Designing a nanobody against a DUF2653 family protein

The surface our nanobody covers is a stretch of beta strands, where acidic side chains lie among arginines, with a proline-rich loop beside it. It belongs to a DUF2653 family protein from Neobacillus cucumis. All structures here are computed, and whether binding rises or falls is a prediction that no measurement has confirmed.

Target: MEMLFNQFDVIDGICVGVATREQIHTEGIDVDLTFHPDFGIGASVRIPHRPLPERLGEQDIKDSIAIYLRDYHNFHPDHLIIDLTFLEPTKTFGASIKVG

Starting nanobody: QVQLQESGGGLVQAGGSLRLSCAASGRTFGIEDMGWFRKAPGKEREFVAAINLKDGTTYYADSVKGRFAFSRDNAKNTVYLQMNSLKPEDTAVYYCVAVVVFRDGGVILDFDDYWGQGTQVTVSS

Folding the sequences together gives this model.
């Protein structure tokens, strides 16, 4: 089975993952996805009451999506294969999640 | 590269006022946030005040709310920290910080924070 995440789904996953790590609600967490030619897909995350953005790498994002799927959709995180995507012509982000 | 130059520090008696300035120069395109942090001897660096330059929202640490005021001069790429009702516990080196965002076609390629050299503020009893 394969699930396709659009950009907003990826951002929601990051918000949930960061909120879980920080033990806060998702409200006020602000996420911007990034693409670096050498380092790939990442994110800039702003957490309430912290003025400087935090950098997340590709694996941090995948881990956050796994938490999101576990907590909101009852998926077992150890069975997920998550691939982040960036389409340069349209500059759009997404993810492909495969179970099994 | 962004260079940040702080000024306006010095010695002041408790209850007094100082105004810090931070001038940004070099590649200032892409600065999206500016702010102030401070470091006192034996303490970790702590947040003081910041502004989001895209929407004008300002943020203050609880310890300085009502006493410090952030402002900016867009024409000069300069931000200011007006410090009133100064206390001995405000004694610290004050650092300006800028967050620079690098974009291509609206996509963030990278972001980084740049720090000034600091300016000493000493508040005597």

Numbering is sequential along each chain, not by an antibody scheme. At the start, the binder's CDR3 lies along the target's strands, its framework meets target P51 and L52, and its CDR1 reaches target R46. Every edit is to the binder, and each design is compared with the parent sequence, the best so far.

1. We begin in CDR3 with I108V and F111M. I108 rests on target D32 and T34 and pairs backbones with F35, while F111 lies against target S44, P53 and R55, hydrogen bonding to R55 through its backbone. The pair is expected to reduce affinity sharply. No reliable complex emerges; a smaller side chain and a lost ring may weaken the grip, but we cannot separate their effects.

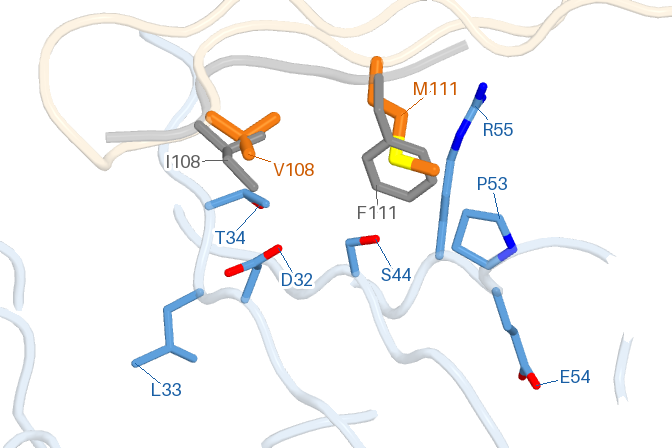
I108V and F111M, with old side chains gray, new ones orange and target residues, including D32, T34, S44, P53 and R55, blue. In every panel, a dashed line is a polar contact in that particular model; the discussion ignores those that don't recur across predictions.

2. Next come E32D in CDR1 and N52R in CDR2, where neither original residue holds a steady contact. This design is expected to enhance affinity and becomes the parent sequence. Binder R52 forms a salt bridge with target D30 and lies against R46, despite their like charges, while binder D32 grazes R46. The bridge is a plausible reason, though neither edit is tested alone.

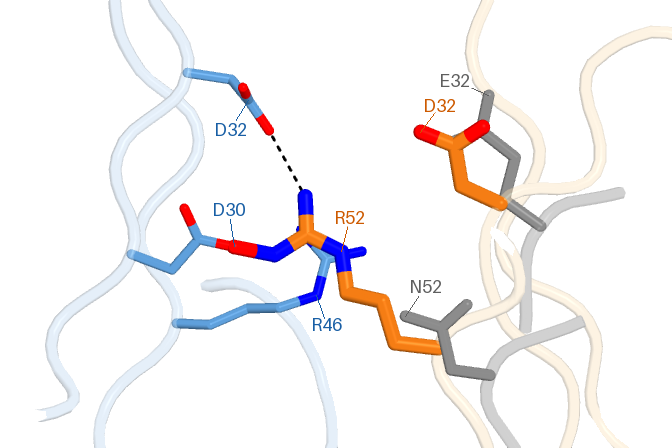
N52R and E32D near target D30, D32 and R46.

3. A50V enlarges a CDR2 alanine with no lasting hold on the target. We expect it to enhance affinity, and it is carried forward. The valine now meets target P51, probably adding nonpolar contact with the proline ring.

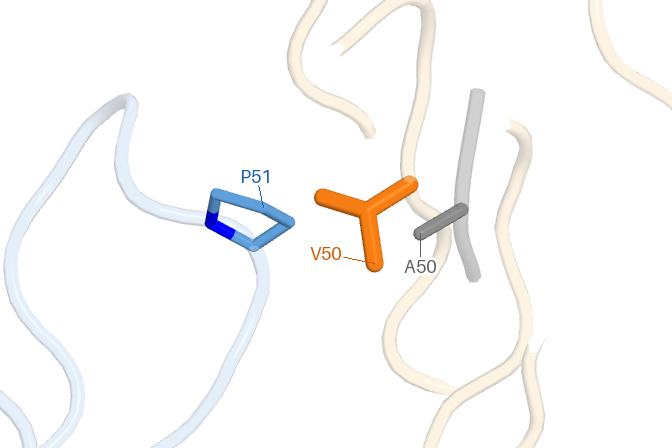
A50V beside target P51.

4. Back in CDR3, G105P and V107R replace a glycine that brushes target K91 and a valine that sits on F86 and K91. A large reduction in affinity is expected. P105 still brushes K91, and R107 trades the valine's packing for a salt bridge with target E88. That may be a poor exchange, or proline may constrain the loop unfavorably.

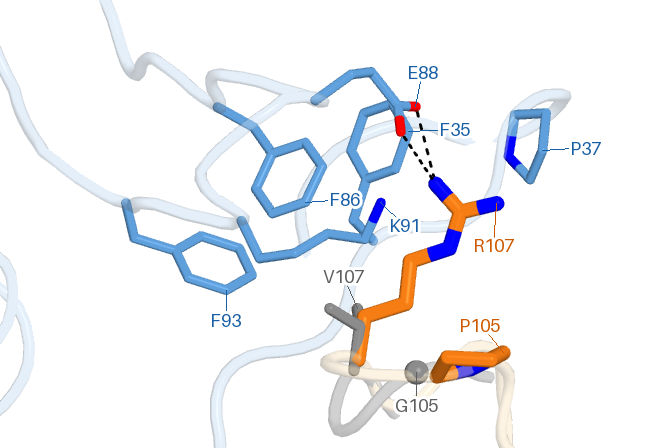
V107R and G105P near target F86, E88 and K91.

5. V99I and F111I change the CDR3 residues that share target P53, with F111 also covering S44 and R55. Together they are expected to reduce affinity greatly. I99 only skims target L52, and I111 keeps S44 and R55 but loses the hydrogen bond. Neither holds P53, and binder F37 and V97 release target P51 and L52, suggesting a looser fit along that loop.

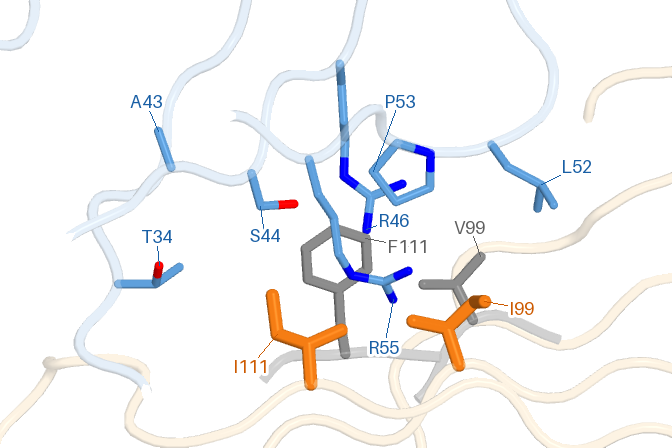
F111I and V99I near target S44, L52, P53 and R55.

6. F102I alters a CDR3 residue with no steady target contact. Affinity is expected to fall steeply. The isoleucine makes no contact either, and binder F37 loses target P51. The contacts hardly explain so large an effect; perhaps the phenylalanine supports the shape of CDR3.

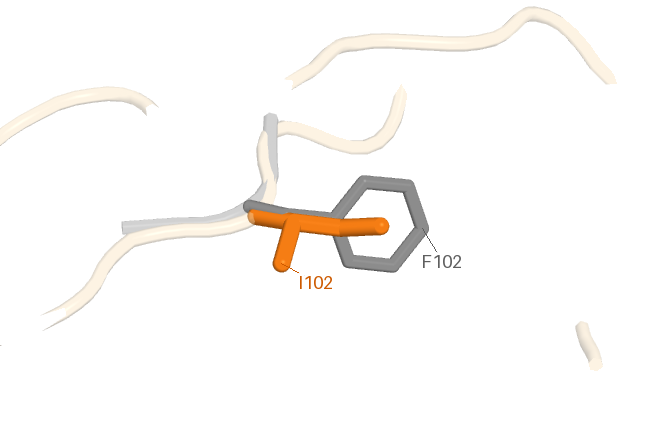
F102I, with no target residue near enough to show.

7. Now F102I, away from the target, joins F111I, at the contact with target S44, P53 and R55. This combination is expected to reduce affinity severely. The model finds no dependable placement, and since F102I alone is costly, we cannot assign the loss to F111I.

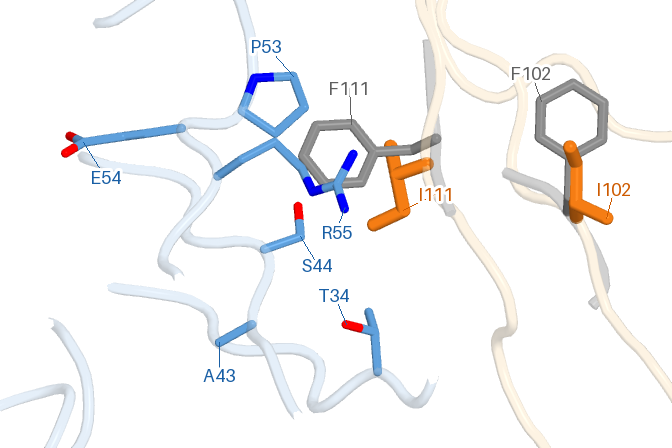
F111I and F102I, shown with target S44, P53 and R55.

8. D33W replaces the CDR1 aspartate bridged to target R46, and V101E replaces a CDR3 valine that grazes the same arginine. We expect a major reduction in affinity. The binding position becomes uncertain. Tryptophan cannot make the salt bridge, and the new glutamate apparently does not compensate.

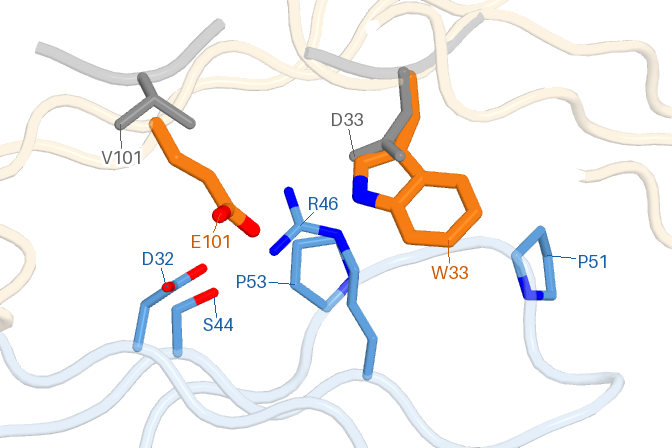
D33W and V101E, laid onto the parent's pose, near target R46, P51 and P53.

9. F111S, on its own, replaces the ring lying on target S44, P53 and R55. It is expected to reduce affinity drastically. No trustworthy complex forms in the model, probably because a small polar side chain cannot cover this patch.

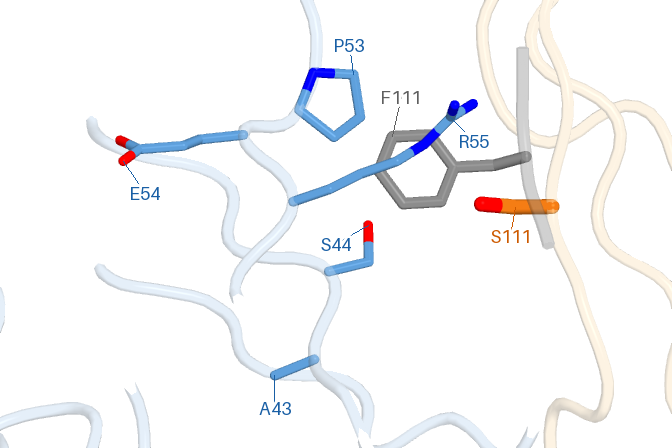
F111S near target S44, P53 and R55.

10. G30S changes a CDR1 glycine without steady contacts, and V99I extends the valine on target P53. Affinity is expected to stay about level, so the parent sequence stands. S30 makes no contact and I99 keeps P53, although binder V50 loses target P51. Isoleucine seems tolerable at 99 in this setting.

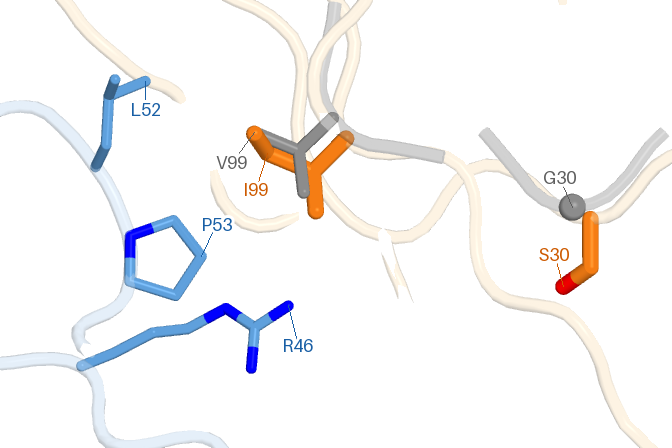
V99I and G30S, shown with target R46, L52 and P53.

11. T58I makes a noncontacting CDR2 position more hydrophobic. We expect essentially unchanged affinity and leave the edit behind. The isoleucine finds nothing on the target to lean on either.

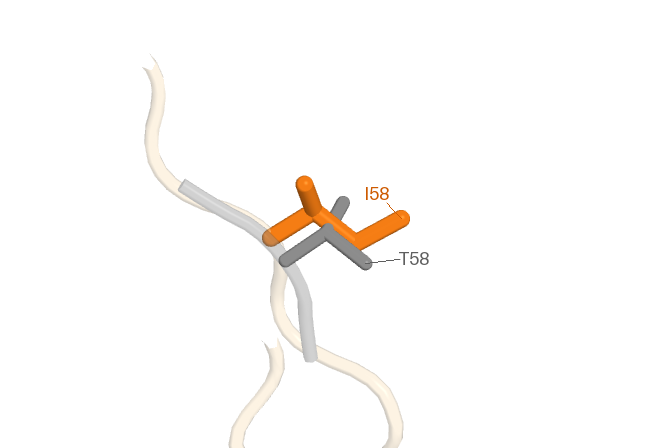
T58I, with no target residue within drawing range.

12. D55N neutralizes a CDR2 aspartate with no steady contact, while F111I again replaces the ring on target S44, P53 and R55. Little change in affinity is expected, and neither edit is kept. N55 makes no contact; I111 covers target D32, S44 and P53 but lets go of R55. Binder D112 now bridges to R55, V99 reaches target R46 and W115 meets target L52. These contacts may compensate, so the ring is not always indispensable.

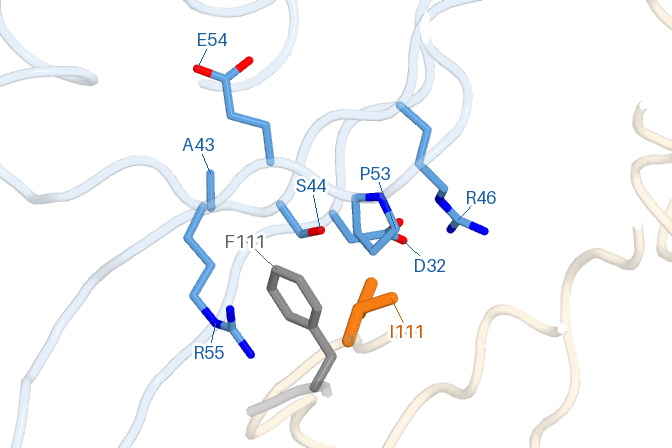
F111I among target D32, S44, P53 and R55.

13. D33E lengthens the acid paired with target R46, and D110K reverses the charge of a CDR3 residue that bridges to target R55 and rests on H36. The design is expected to reduce affinity heavily. Its placement is unreliable. Lysine would likely repel R55, and glutamate may fit R46 poorly, but their shares are unknown.

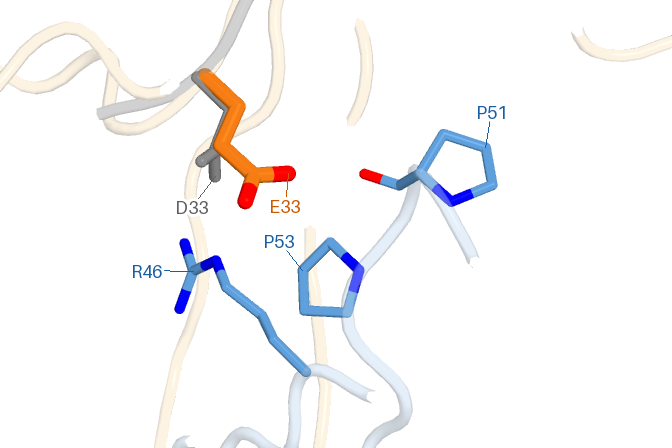
D33E, laid onto the parent's pose, near target R46, P51 and P53.

14. G30S and D55N now come together, both at positions without steady target contacts. They are expected to enhance affinity, giving us a new parent sequence. Neither new residue touches the target, but binder D33 now also packs against R46, while binder D32 approaches the like-charged target D32. The effect seems indirect, perhaps through loop shape or overall charge, and neither edit can claim it alone.

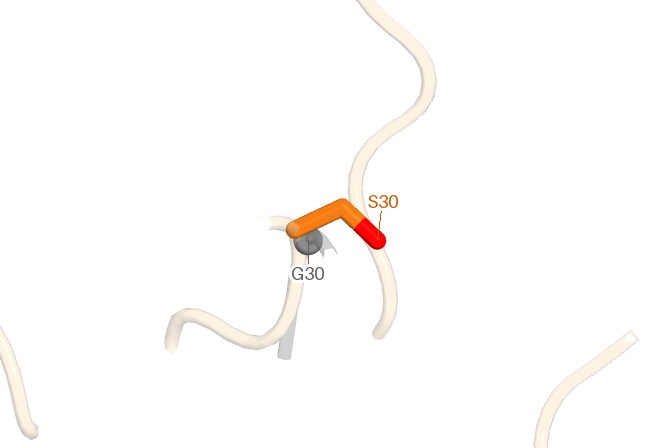
G30S, with no target residue close enough to appear.

15. D33M changes only the aspartate that packs against and bridges to target R46. A steep reduction in affinity is expected. The model no longer settles on a complex, which suggests that a neutral chain cannot stand in for this short acid.

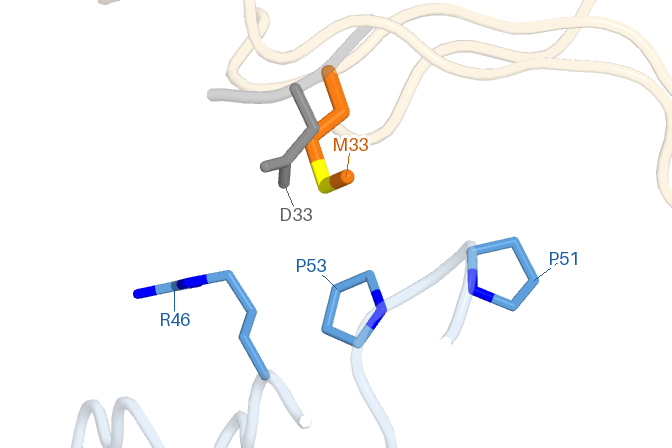
D33M near target R46, P51 and P53.

16. F102I and F111I return on the new parent sequence, where F102 still lacks contacts and F111 still covers target S44, P53 and R55. We expect them to reduce affinity. I102 makes no contact, and I111 touches only target D32 and S44. Binder D33, Y59 and D110 lose their packing on target R46, P48 and H36 respectively, so the interface appears to loosen broadly.

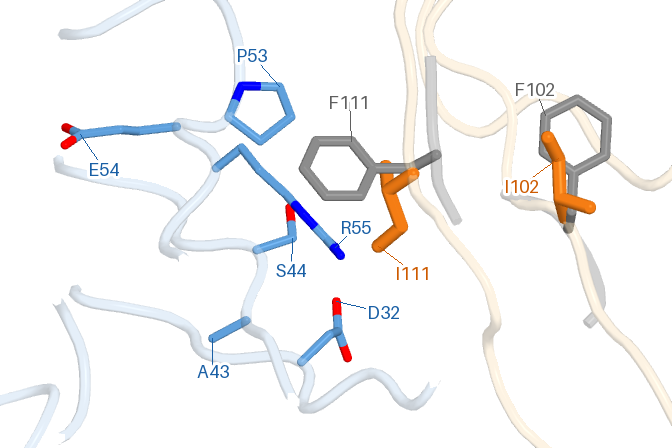
F111I and F102I, shown with target D32, S44, P53 and R55.

17. V107I adds a carbon to the CDR3 valine on target F86 and K91. Affinity is expected to hold steady, and the parent sequence stays. Isoleucine keeps the same partners, so either branched side chain seems to suit this spot.

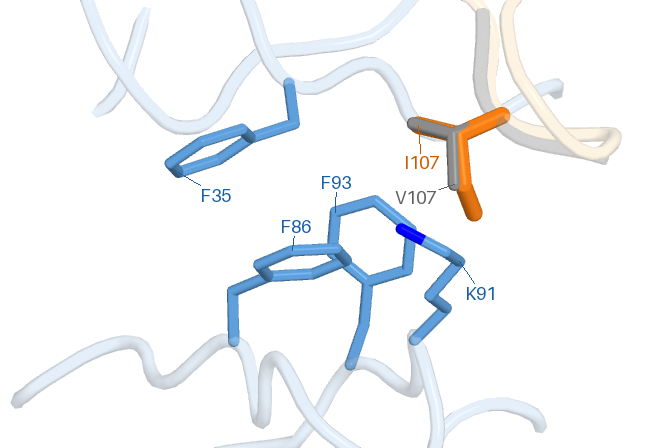
V107I beside target F86 and K91.

The best overall is design 14, carrying G30S, E32D, A50V, N52R and D55N. It is expected to enhance affinity greatly over the start, with moderate confidence in its modelled interface. Here binder K54 supplies the salt bridge to target D30, while R52 remains against R46.

Final nanobody: QVQLQESGGGLVQAGGSLRLSCAASGRTFSIDDMGWFRKAPGKEREFVAVIRLKNGTTYYADSVKGRFAFSRDNAKNTVYLQMNSLKPEDTAVYYCVAVVVFRDGGVILDFDDYWGQGTQVTVSS

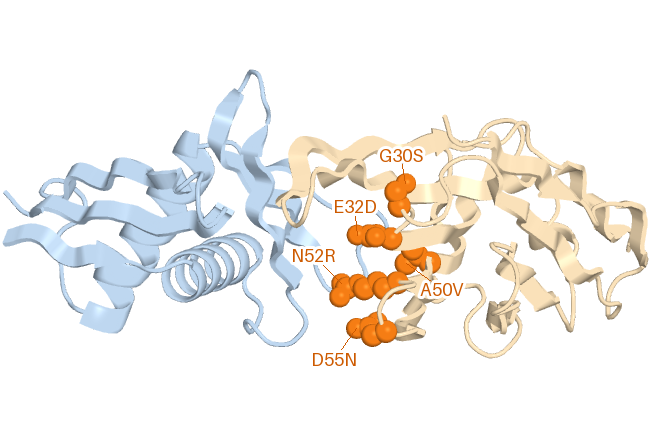
The final complex, target pale blue and binder pale orange, with side chains that differ from the start as orange spheres.

So what does this target want? The predictions favor aspartates at binder 33 and 110, facing target R46 and R55, and a basic CDR2 side chain near target D30. They favor nonpolar cover for the target's P51 to P53 stretch, from binder F37, F47, V50 and V99, with Y59 on the neighboring P48 and H49. Along the strands, they favor keeping I108 and its backbone pairing with target F35, valine or isoleucine at 107, and phenylalanine at 111, where isoleucine is tolerated in only one combination.

The predictions argue against methionine at binder 33, serine at 111 and isoleucine at 102, each costly alone. Arginine at 107 and lysine at 110 also look risky, though both are tried only alongside another edit. And positions that never touch the target, such as binder 30, 55 and 102, deserve attention, because editing them can still shift predicted affinity.